The target is a helix-turn-helix type 11 domain-containing protein from Gammaproteobacteria. Its site combines a largely hydrophobic helical surface with neighbouring loops, and the binder is a 64-residue helical minibinder.

Target sequence: MTALSKTRSSFYRRLYVAHLIDQGITSIPALVKATGMPRRTAQDTLTALEELHIECRFIAEPGQRHNIGHYAIENWGPIDPQWVGDHAHQLREALDYPPIDSV

Starting binder sequence: VIRMSFRELIELRARLMSEEGMSSEEAAAEAIRRSGDPEMVEMAHIYLELFGIRSFREWRRRQQ

This is the structural model for those sequences.
């Protein structure tokens, strides 16, 4: 595996985070818990999805405080979500994030 | 400085290679010269590396 540039790491992280949202890890605290990434990194990654034309929306809980809700991927744009799912382990390893399915 | 989107840079790189006969490296250098944005040019390269131009063109056809 070639050493990751900052740009390639950021690109892979965006794919992996979008995949986690599709898998039901849909909040900043959940993303931080699952990956160990800083909260700021999770926020920045979510904001950066639109640069790849990935449409991600925050859906607020009815009758709750403004920041209570979940993220959803509304459109993967030019990104093939099947490919991302098939390669999620490789993306995770390249980013040095822990396995999700530890039981 | 003209800001080019991810979509526009993927298209530019693909056209430089297919229509101008540039290598991937030549296309990257030319795209950087036109956009002034080496990071976005690298992201377009990574996209083409992972998904290929066919996936991009299929998505583009579906755009409104």
């Amino acid at each position: 595996m070639t050493a990751l540039s900052k740009t390639r790491s950021s690109f892979y992280r965006r794919l992996y985070v979008a995949h986690l949202i599709d898998q039901g890890i849909t909040s900043i605290p959940a993303l931080v818990k699952a990956t160990g990434m800083p909260r700021r990194t999770a926020q920045d990654t979510l904001t950066a999805l639109e640069e790849l034309h990935i449409e991600c929306r925050f859906i607020a809980e009815p009758g709750q405080r403004h920041n209570i809700g979940h993220y959803a991927i509304e459109n993967w744009g030019p990104i093939d979500p099947q490919w991302v799912g098939d390669h999620a382990h490789q993306l995770r390893e390249a980013l040095d994030y822990p396995p999700i399915d530890s039981v | 400085v003209i800001r080019m989107s991810f979509r526009e840079l993927i298209e530019l790189r693909a056209r430089l290679m297919s229509e101008e006969g540039m290598s991937s490296e030549e296309a990257a250098a030319e795209a950087i010269r036109r956009s002034g944005d080496p990071e976005m040019v690298e992201m377009a390269h990574i996209y083409l590396e992972l998904f290929g131009i066919r996936s991009f063109r299929e998505w583009r056809r579906r755009q409104q």

At the start, binder helix 3 runs from target T7, R8 and F11 to P78, I79, D80 and W83. Helix 1 meets target F11, L52 and H53, and helix 4 lies against target H53, G77 and P78. All structures and binding effects here are computed from modelled interfaces, not measured. Each mutant is made from, and compared with, the best design so far, called the parent.

## Mutant 1: R7F

Binder R7, in helix 1, rests against target H53 and hydrogen-bonds to it through its own backbone. R7F is predicted to impair binding and is not kept. The new ring touches target H53 and P78, but the hydrogen bond disappears and binder W59 loses contact with H53. A bulky ring probably disturbs the fit around this histidine.

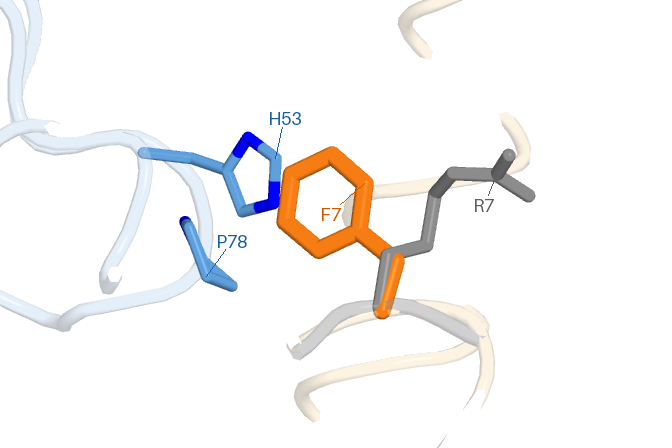
R7F beside target H53 and P78, with the old side chain in gray, the new one in orange and target residues in blue. These views use one predicted model apiece and draw its polar contacts as dashes; the text goes by what most predictions agree on, which may be fewer bonds.

## Mutant 2: Y47R

In binder helix 3, Y47 lies against target P78 and I79 and hydrogen-bonds to the P78 backbone. Arginine here is predicted to impair binding severely, so the parent stays. The mutant cannot be placed reliably on the target. A flexible, charged side chain is probably a poor substitute for a ring that offers both nonpolar surface and a well-positioned hydroxyl.

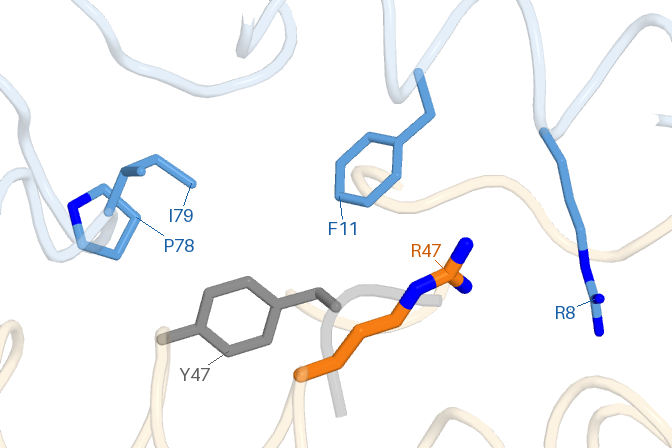
Y47R with target R8, F11, P78 and I79.

## Mutant 3: E42D and E49L

Both edits fall in binder helix 3, where E42 hydrogen-bonds to target S5 and touches T7, and E49 forms a salt bridge with target R8. The pair is predicted to impair binding greatly and is dropped. No dependable bound arrangement emerges. Aspartate has a shorter reach and leucine cannot form the salt bridge, but their effects cannot be separated.

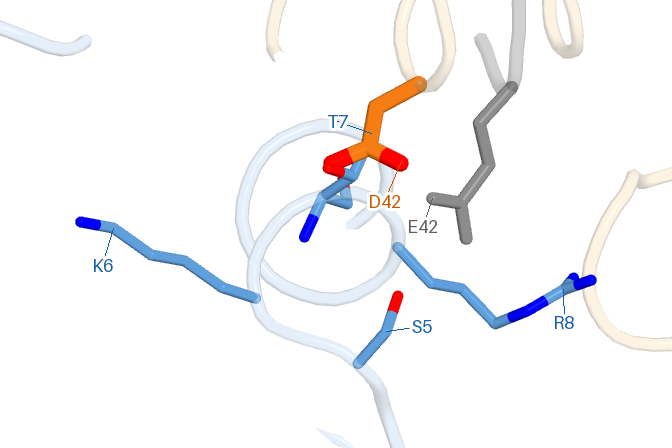
E42D, with the mutant overlaid on the parent's pose, near target S5, K6, T7 and R8.

## Mutant 4: F51L

Binder F51, in helix 3, sits against target I79, D80 and W83. The edit to leucine is predicted to impair binding strongly, and F51 stays. Leucine reaches only W83. Elsewhere, binder F6 and Y47 gain contacts along the target's P78 loop, while E42 and W59 lose some of theirs. Hydrophobicity alone seems insufficient, and the broad ring may be needed to span this patch.

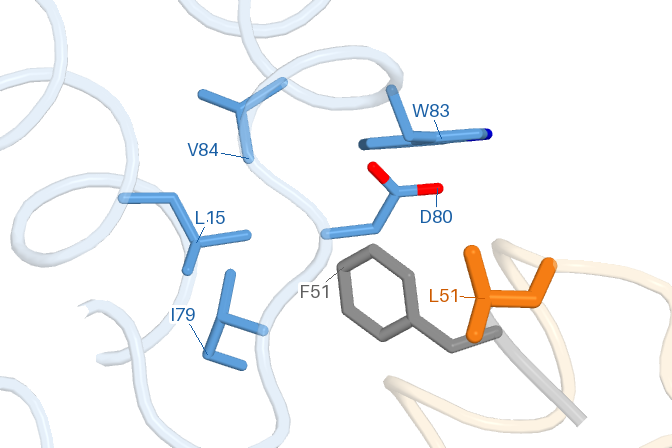
F51L among target L15, I79, D80, W83 and V84.

## Mutant 5: W59F

W59, in binder helix 4, touches target H53, G77 and P78. With W59F, predicted binding is essentially unchanged, and the parent is retained. Phenylalanine keeps G77 and P78 but gives up H53, and binder M40 gains contact with target E51. A smaller aromatic ring apparently covers this loop adequately.

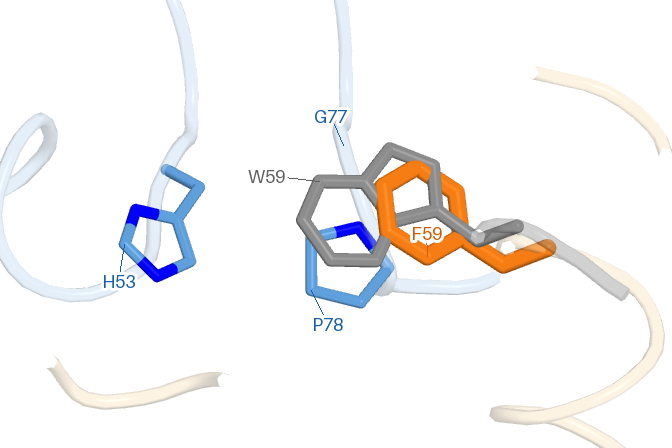
W59F beside target H53, G77 and P78.

## Mutant 6: F6W

Binder F6, in helix 1, nestles against target F11, L52 and H53. Enlarging it to tryptophan is predicted to impair binding severely, and the edit is discarded. The modelled complex is too uncertain to assign contacts. The space may be closely matched to the shape of phenylalanine.

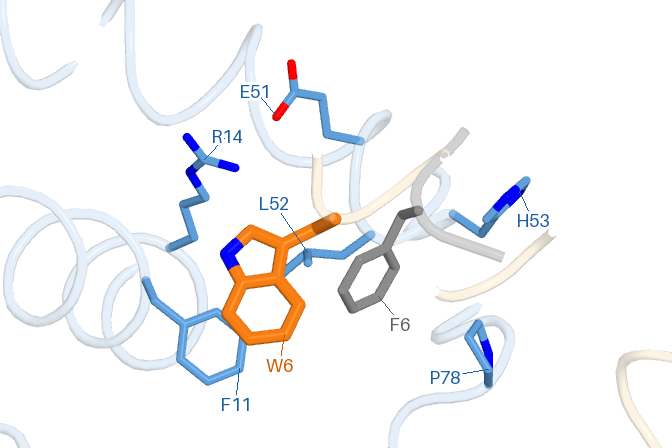
F6W with target F11, R14, E51, L52, H53 and P78.

## Mutant 7: S55T

S55, in binder helix 4, makes no consistent contact with the target. S55T is predicted to improve binding, and this mutant becomes the parent. Threonine grazes target P78 and D80, and binder E42 gains a hydrogen bond to target T7. The added methyl group may fill a little space at the interface edge, though such light contact is a tentative explanation.

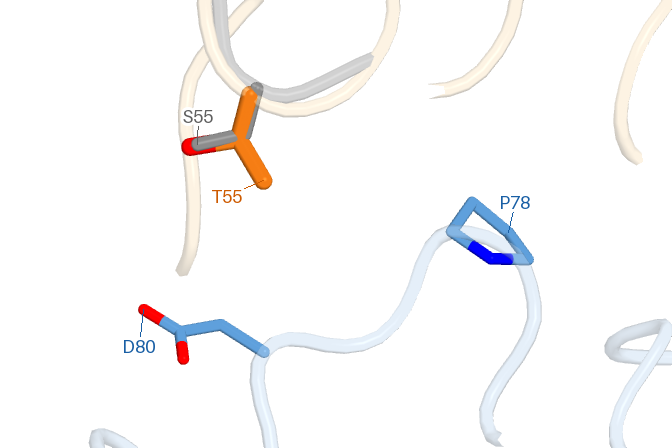
S55T near target P78 and D80.

## Mutant 8: F6M and W59S

In the parent, binder F6 contacts target F11, L52 and H53, while binder W59 covers target G77 and P78 and hydrogen-bonds to the G77 backbone. Together, the edits are predicted to impair binding greatly, and neither is kept. The binder's position becomes uncertain. Removing aromatic rings from both helices 1 and 4 probably costs too much packing, although this mutant alone cannot apportion the loss.

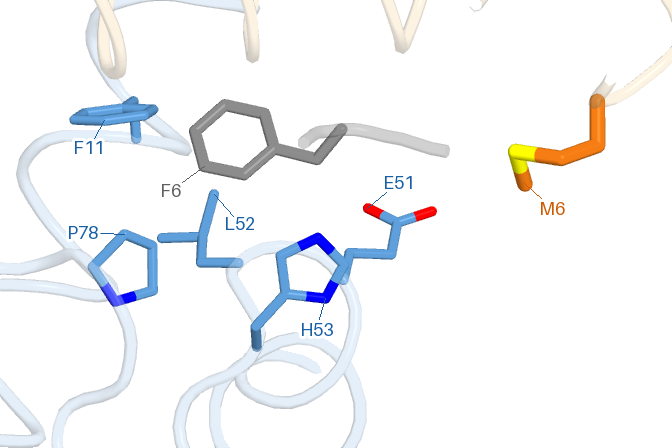
F6M, with the mutant overlaid on the parent's pose, among target F11, E51, L52, H53 and P78.

## Mutant 9: D37N

D37 lies in the binder loop before helix 3 and has no persistent target contact. The edit to asparagine is predicted to improve binding and is carried forward. N37 has no persistent contact either, so the contacts do not explain the gain. Removing a negative charge might help the loop or the overall electrostatics.

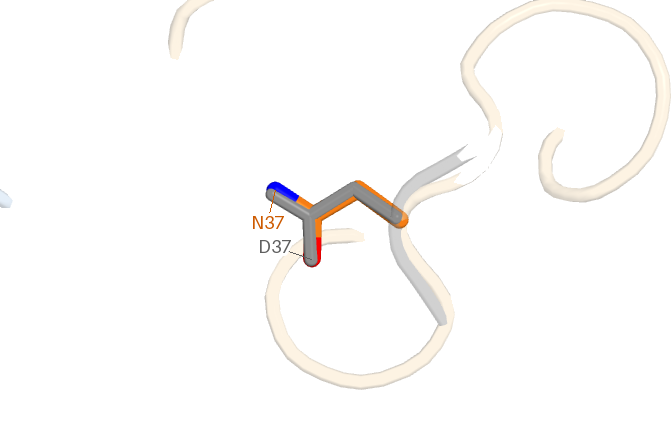
D37N, with no target residue close enough to be drawn.

## Mutant 10: H45R

Binder H45, in helix 3, only brushes target R8. H45R leaves predicted binding about level and is not adopted. The arginine brings a positive charge close to that of R8. Meanwhile, binder M43 gains contact with target T7 and R14, binder F51 reaches target F11, and binder E42 loses its hydrogen bond to target S5. The added packing may offset the repulsion and the lost bond.

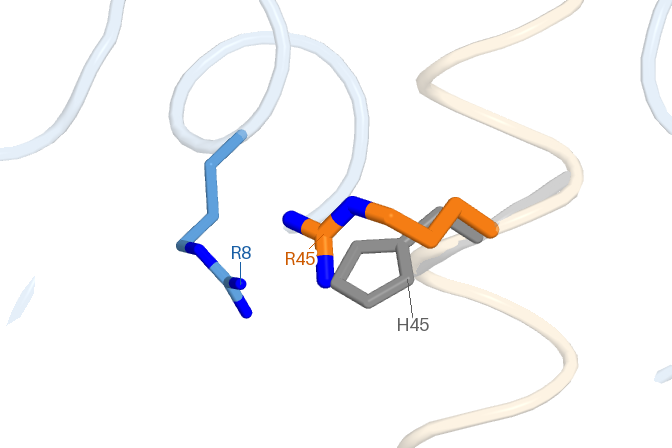
H45R beside target R8.

## Mutant 11: W59S

This edit replaces the binder tryptophan that covers target G77 and P78 and hydrogen-bonds to the G77 backbone. On its own, W59S is predicted to impair binding, so W59 stays. Serine touches only P78, and new contacts with that proline from binder F6 and F56 apparently do not compensate. Since phenylalanine is tolerated, ring surface probably matters most here. The larger loss in mutant 8 suggests that F6M adds its own cost, although the parents differ.

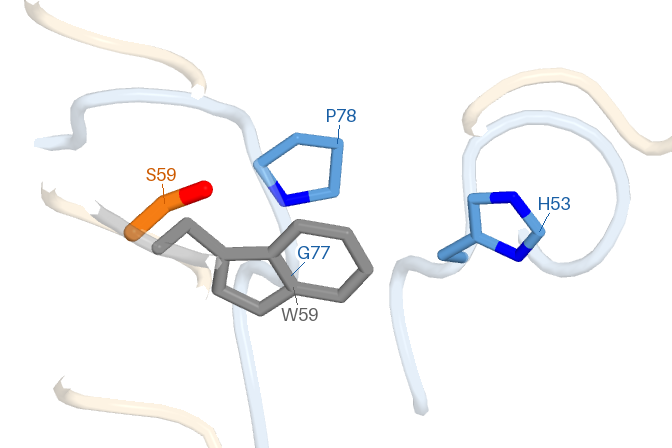
W59S with target H53, G77 and P78.

## Mutant 12: R7K

Binder R7 still leans on target H53 and hydrogen-bonds to it through the binder backbone. Lysine is predicted to make little difference to binding, and the parent stands. K7 preserves both interactions. Unlike phenylalanine, it shares arginine's long, flexible stem and positive charge, which probably explains the tolerance.

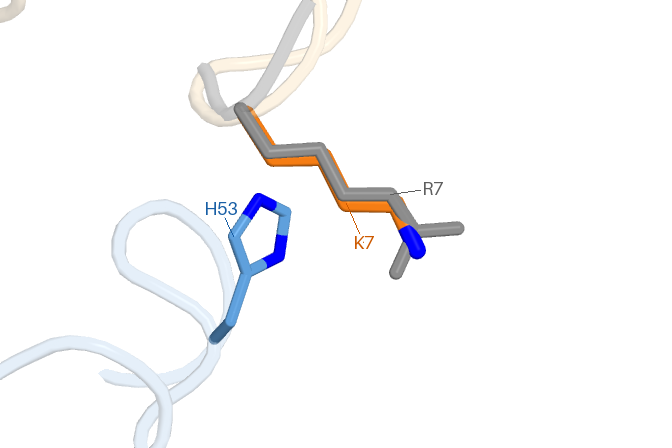
R7K next to target H53.

## Mutant 13: S5A and I46L

Binder S5, in the loop before helix 1, lightly touches target H53, and binder I46, in helix 3, lies against target T7, R8 and F11. The combination is predicted to improve binding, and both edits enter the parent.

A5 and L46 keep the same partners, but other contacts shift. Binder M43 gains target T7 and S10, binder F6 loses target F11, and binder E42 loses its hydrogen bond to target S5. Binder E39 leaves target T7 and approaches the like-charged E51. Leucine may seat helix 3 better, but neither edit can be credited alone.

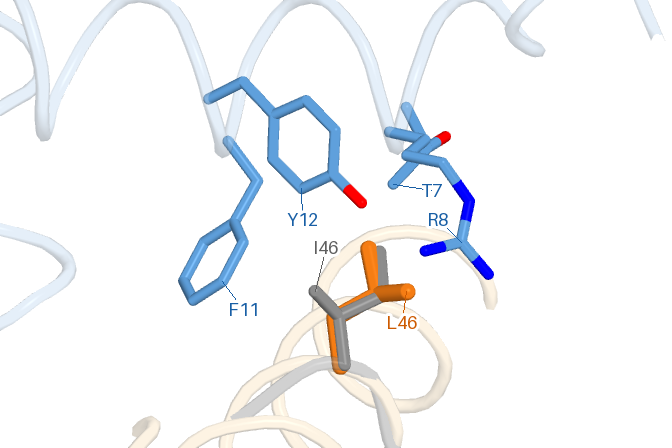
I46L among target T7, R8, F11 and Y12.

## Mutant 14: Y47R and E49T

Binder Y47 contacts target P78 and I79 and hydrogen-bonds to the P78 backbone, while binder E49 pairs with target R8. Replacing both is predicted to impair binding severely, leaving the parent in place. No reliable complex is obtained. Y47R alone gives a large predicted loss in mutant 2 and could account for this one, so the cost of removing the salt bridge remains unresolved.

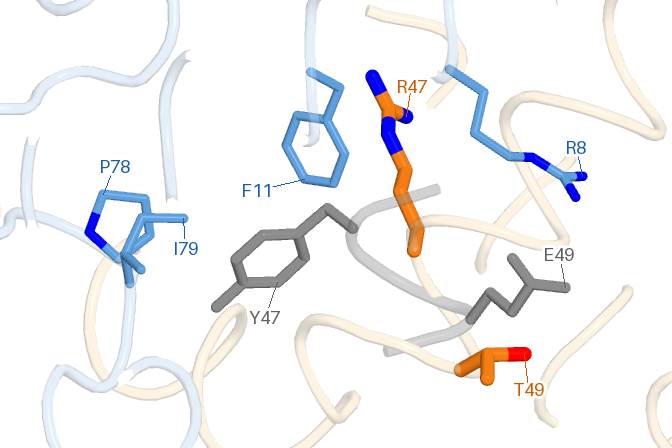
Y47R and E49T with target R8, F11, P78 and I79.

## Mutant 15: A5V and E42A

Binder A5 makes glancing contact with target H53, and binder E42 rests on target T7. These edits are predicted to impair binding and are set aside. Valine packs more fully against H53, whereas alanine hardly reaches T7. The lost packing may outweigh the gain, or branched valine may suit the loop poorly; the pair does not distinguish these possibilities.

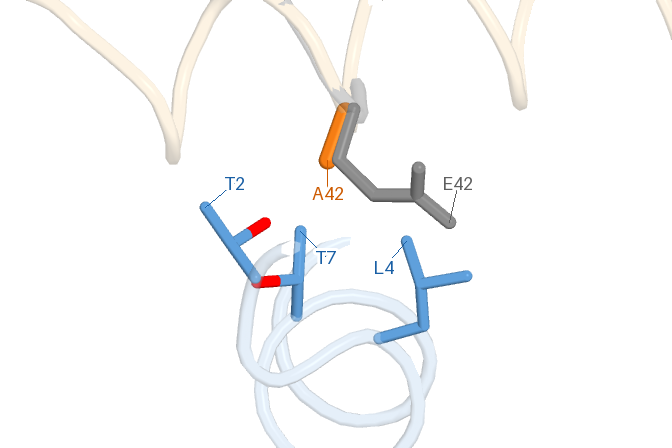
E42A near target T2, L4 and T7.

## Mutant 16: M43I

M43, in binder helix 3, extends across target T7, S10, F11 and R14. M43I is predicted to impair binding strongly, and methionine is retained. Isoleucine keeps T7 and F11 but no longer meets S10 or R14. Its shorter, branched side chain probably cannot follow the target helix as flexible methionine does.

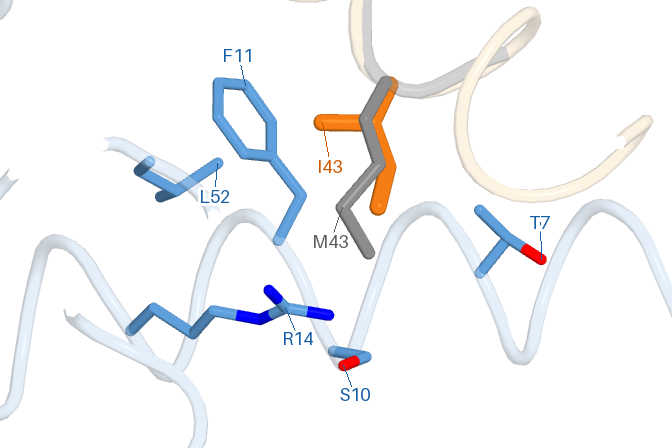
M43I among target T7, S10, F11, R14 and L52.

## Mutant 17: R7N

This edit shortens binder R7, which has side-chain contact and a backbone hydrogen bond with target H53. Asparagine is predicted to impair binding and is not kept. N7 retains both interactions and adds a hydrogen bond to H53, so the contacts do not explain the loss. Taken with R7F and R7K, the result suggests a preference for a long, positively charged side chain.

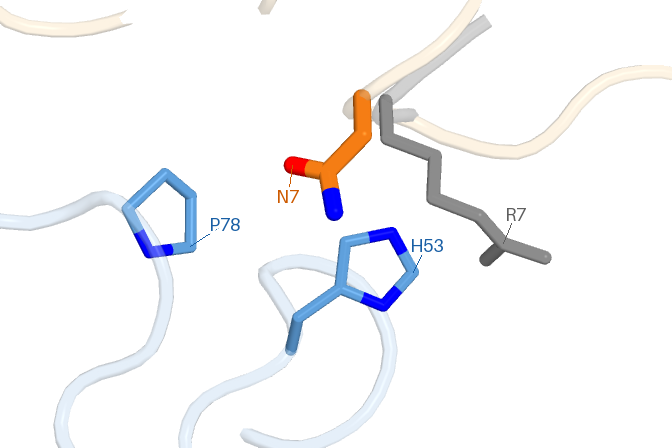
R7N beside target H53 and P78.

## Final design and target preferences

The best design is mutant 13, which carries S5A, D37N, I46L and S55T. Together, these conservative edits are predicted to improve binding greatly over the start, and the interface is modelled with confidence.

Final binder sequence: VIRMAFRELIELRARLMSEEGMSSEEAAAEAIRRSGNPEMVEMAHLYLELFGIRTFREWRRRQQ

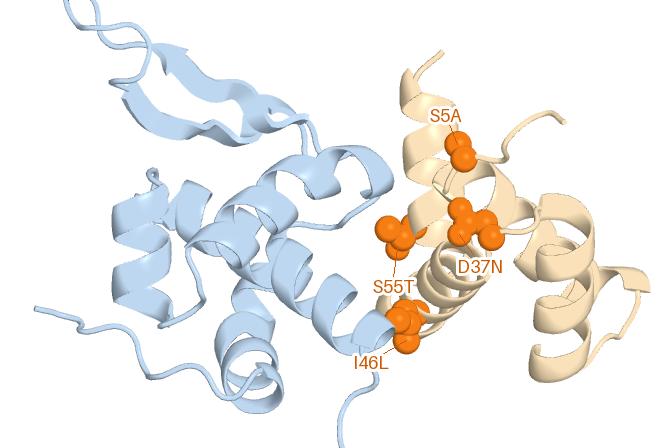
The final complex, with the target in pale blue, the binder in pale orange and side chains that differ from the start as orange spheres.

The predictions favor a closely fitted hydrophobic face on binder helix 3. It has flexible methionine at 43 against target T7, S10, F11 and R14, tyrosine at 47 hydrogen-bonded to the target P78 backbone, and phenylalanine at 51 across target I79, D80 and W83. On the other helices, they favor phenylalanine at 6 against target L52 and H53, arginine or lysine at 7 beside H53, and tryptophan or phenylalanine at 59 over target G77 and P78.

Binder T55 and N37 are each favored, while A5 and L46 are supported only as a pair. Keeping binder E42 near target T7 and E49 paired with target R8 appears prudent, although neither is edited in isolation. The predictions disfavor arginine at 47, tryptophan at 6, serine at 59, and phenylalanine or asparagine at 7. They also warn against treating hydrophobic residues as interchangeable, since isoleucine at 43 and leucine at 51 each reach less of the target and carry a large predicted cost.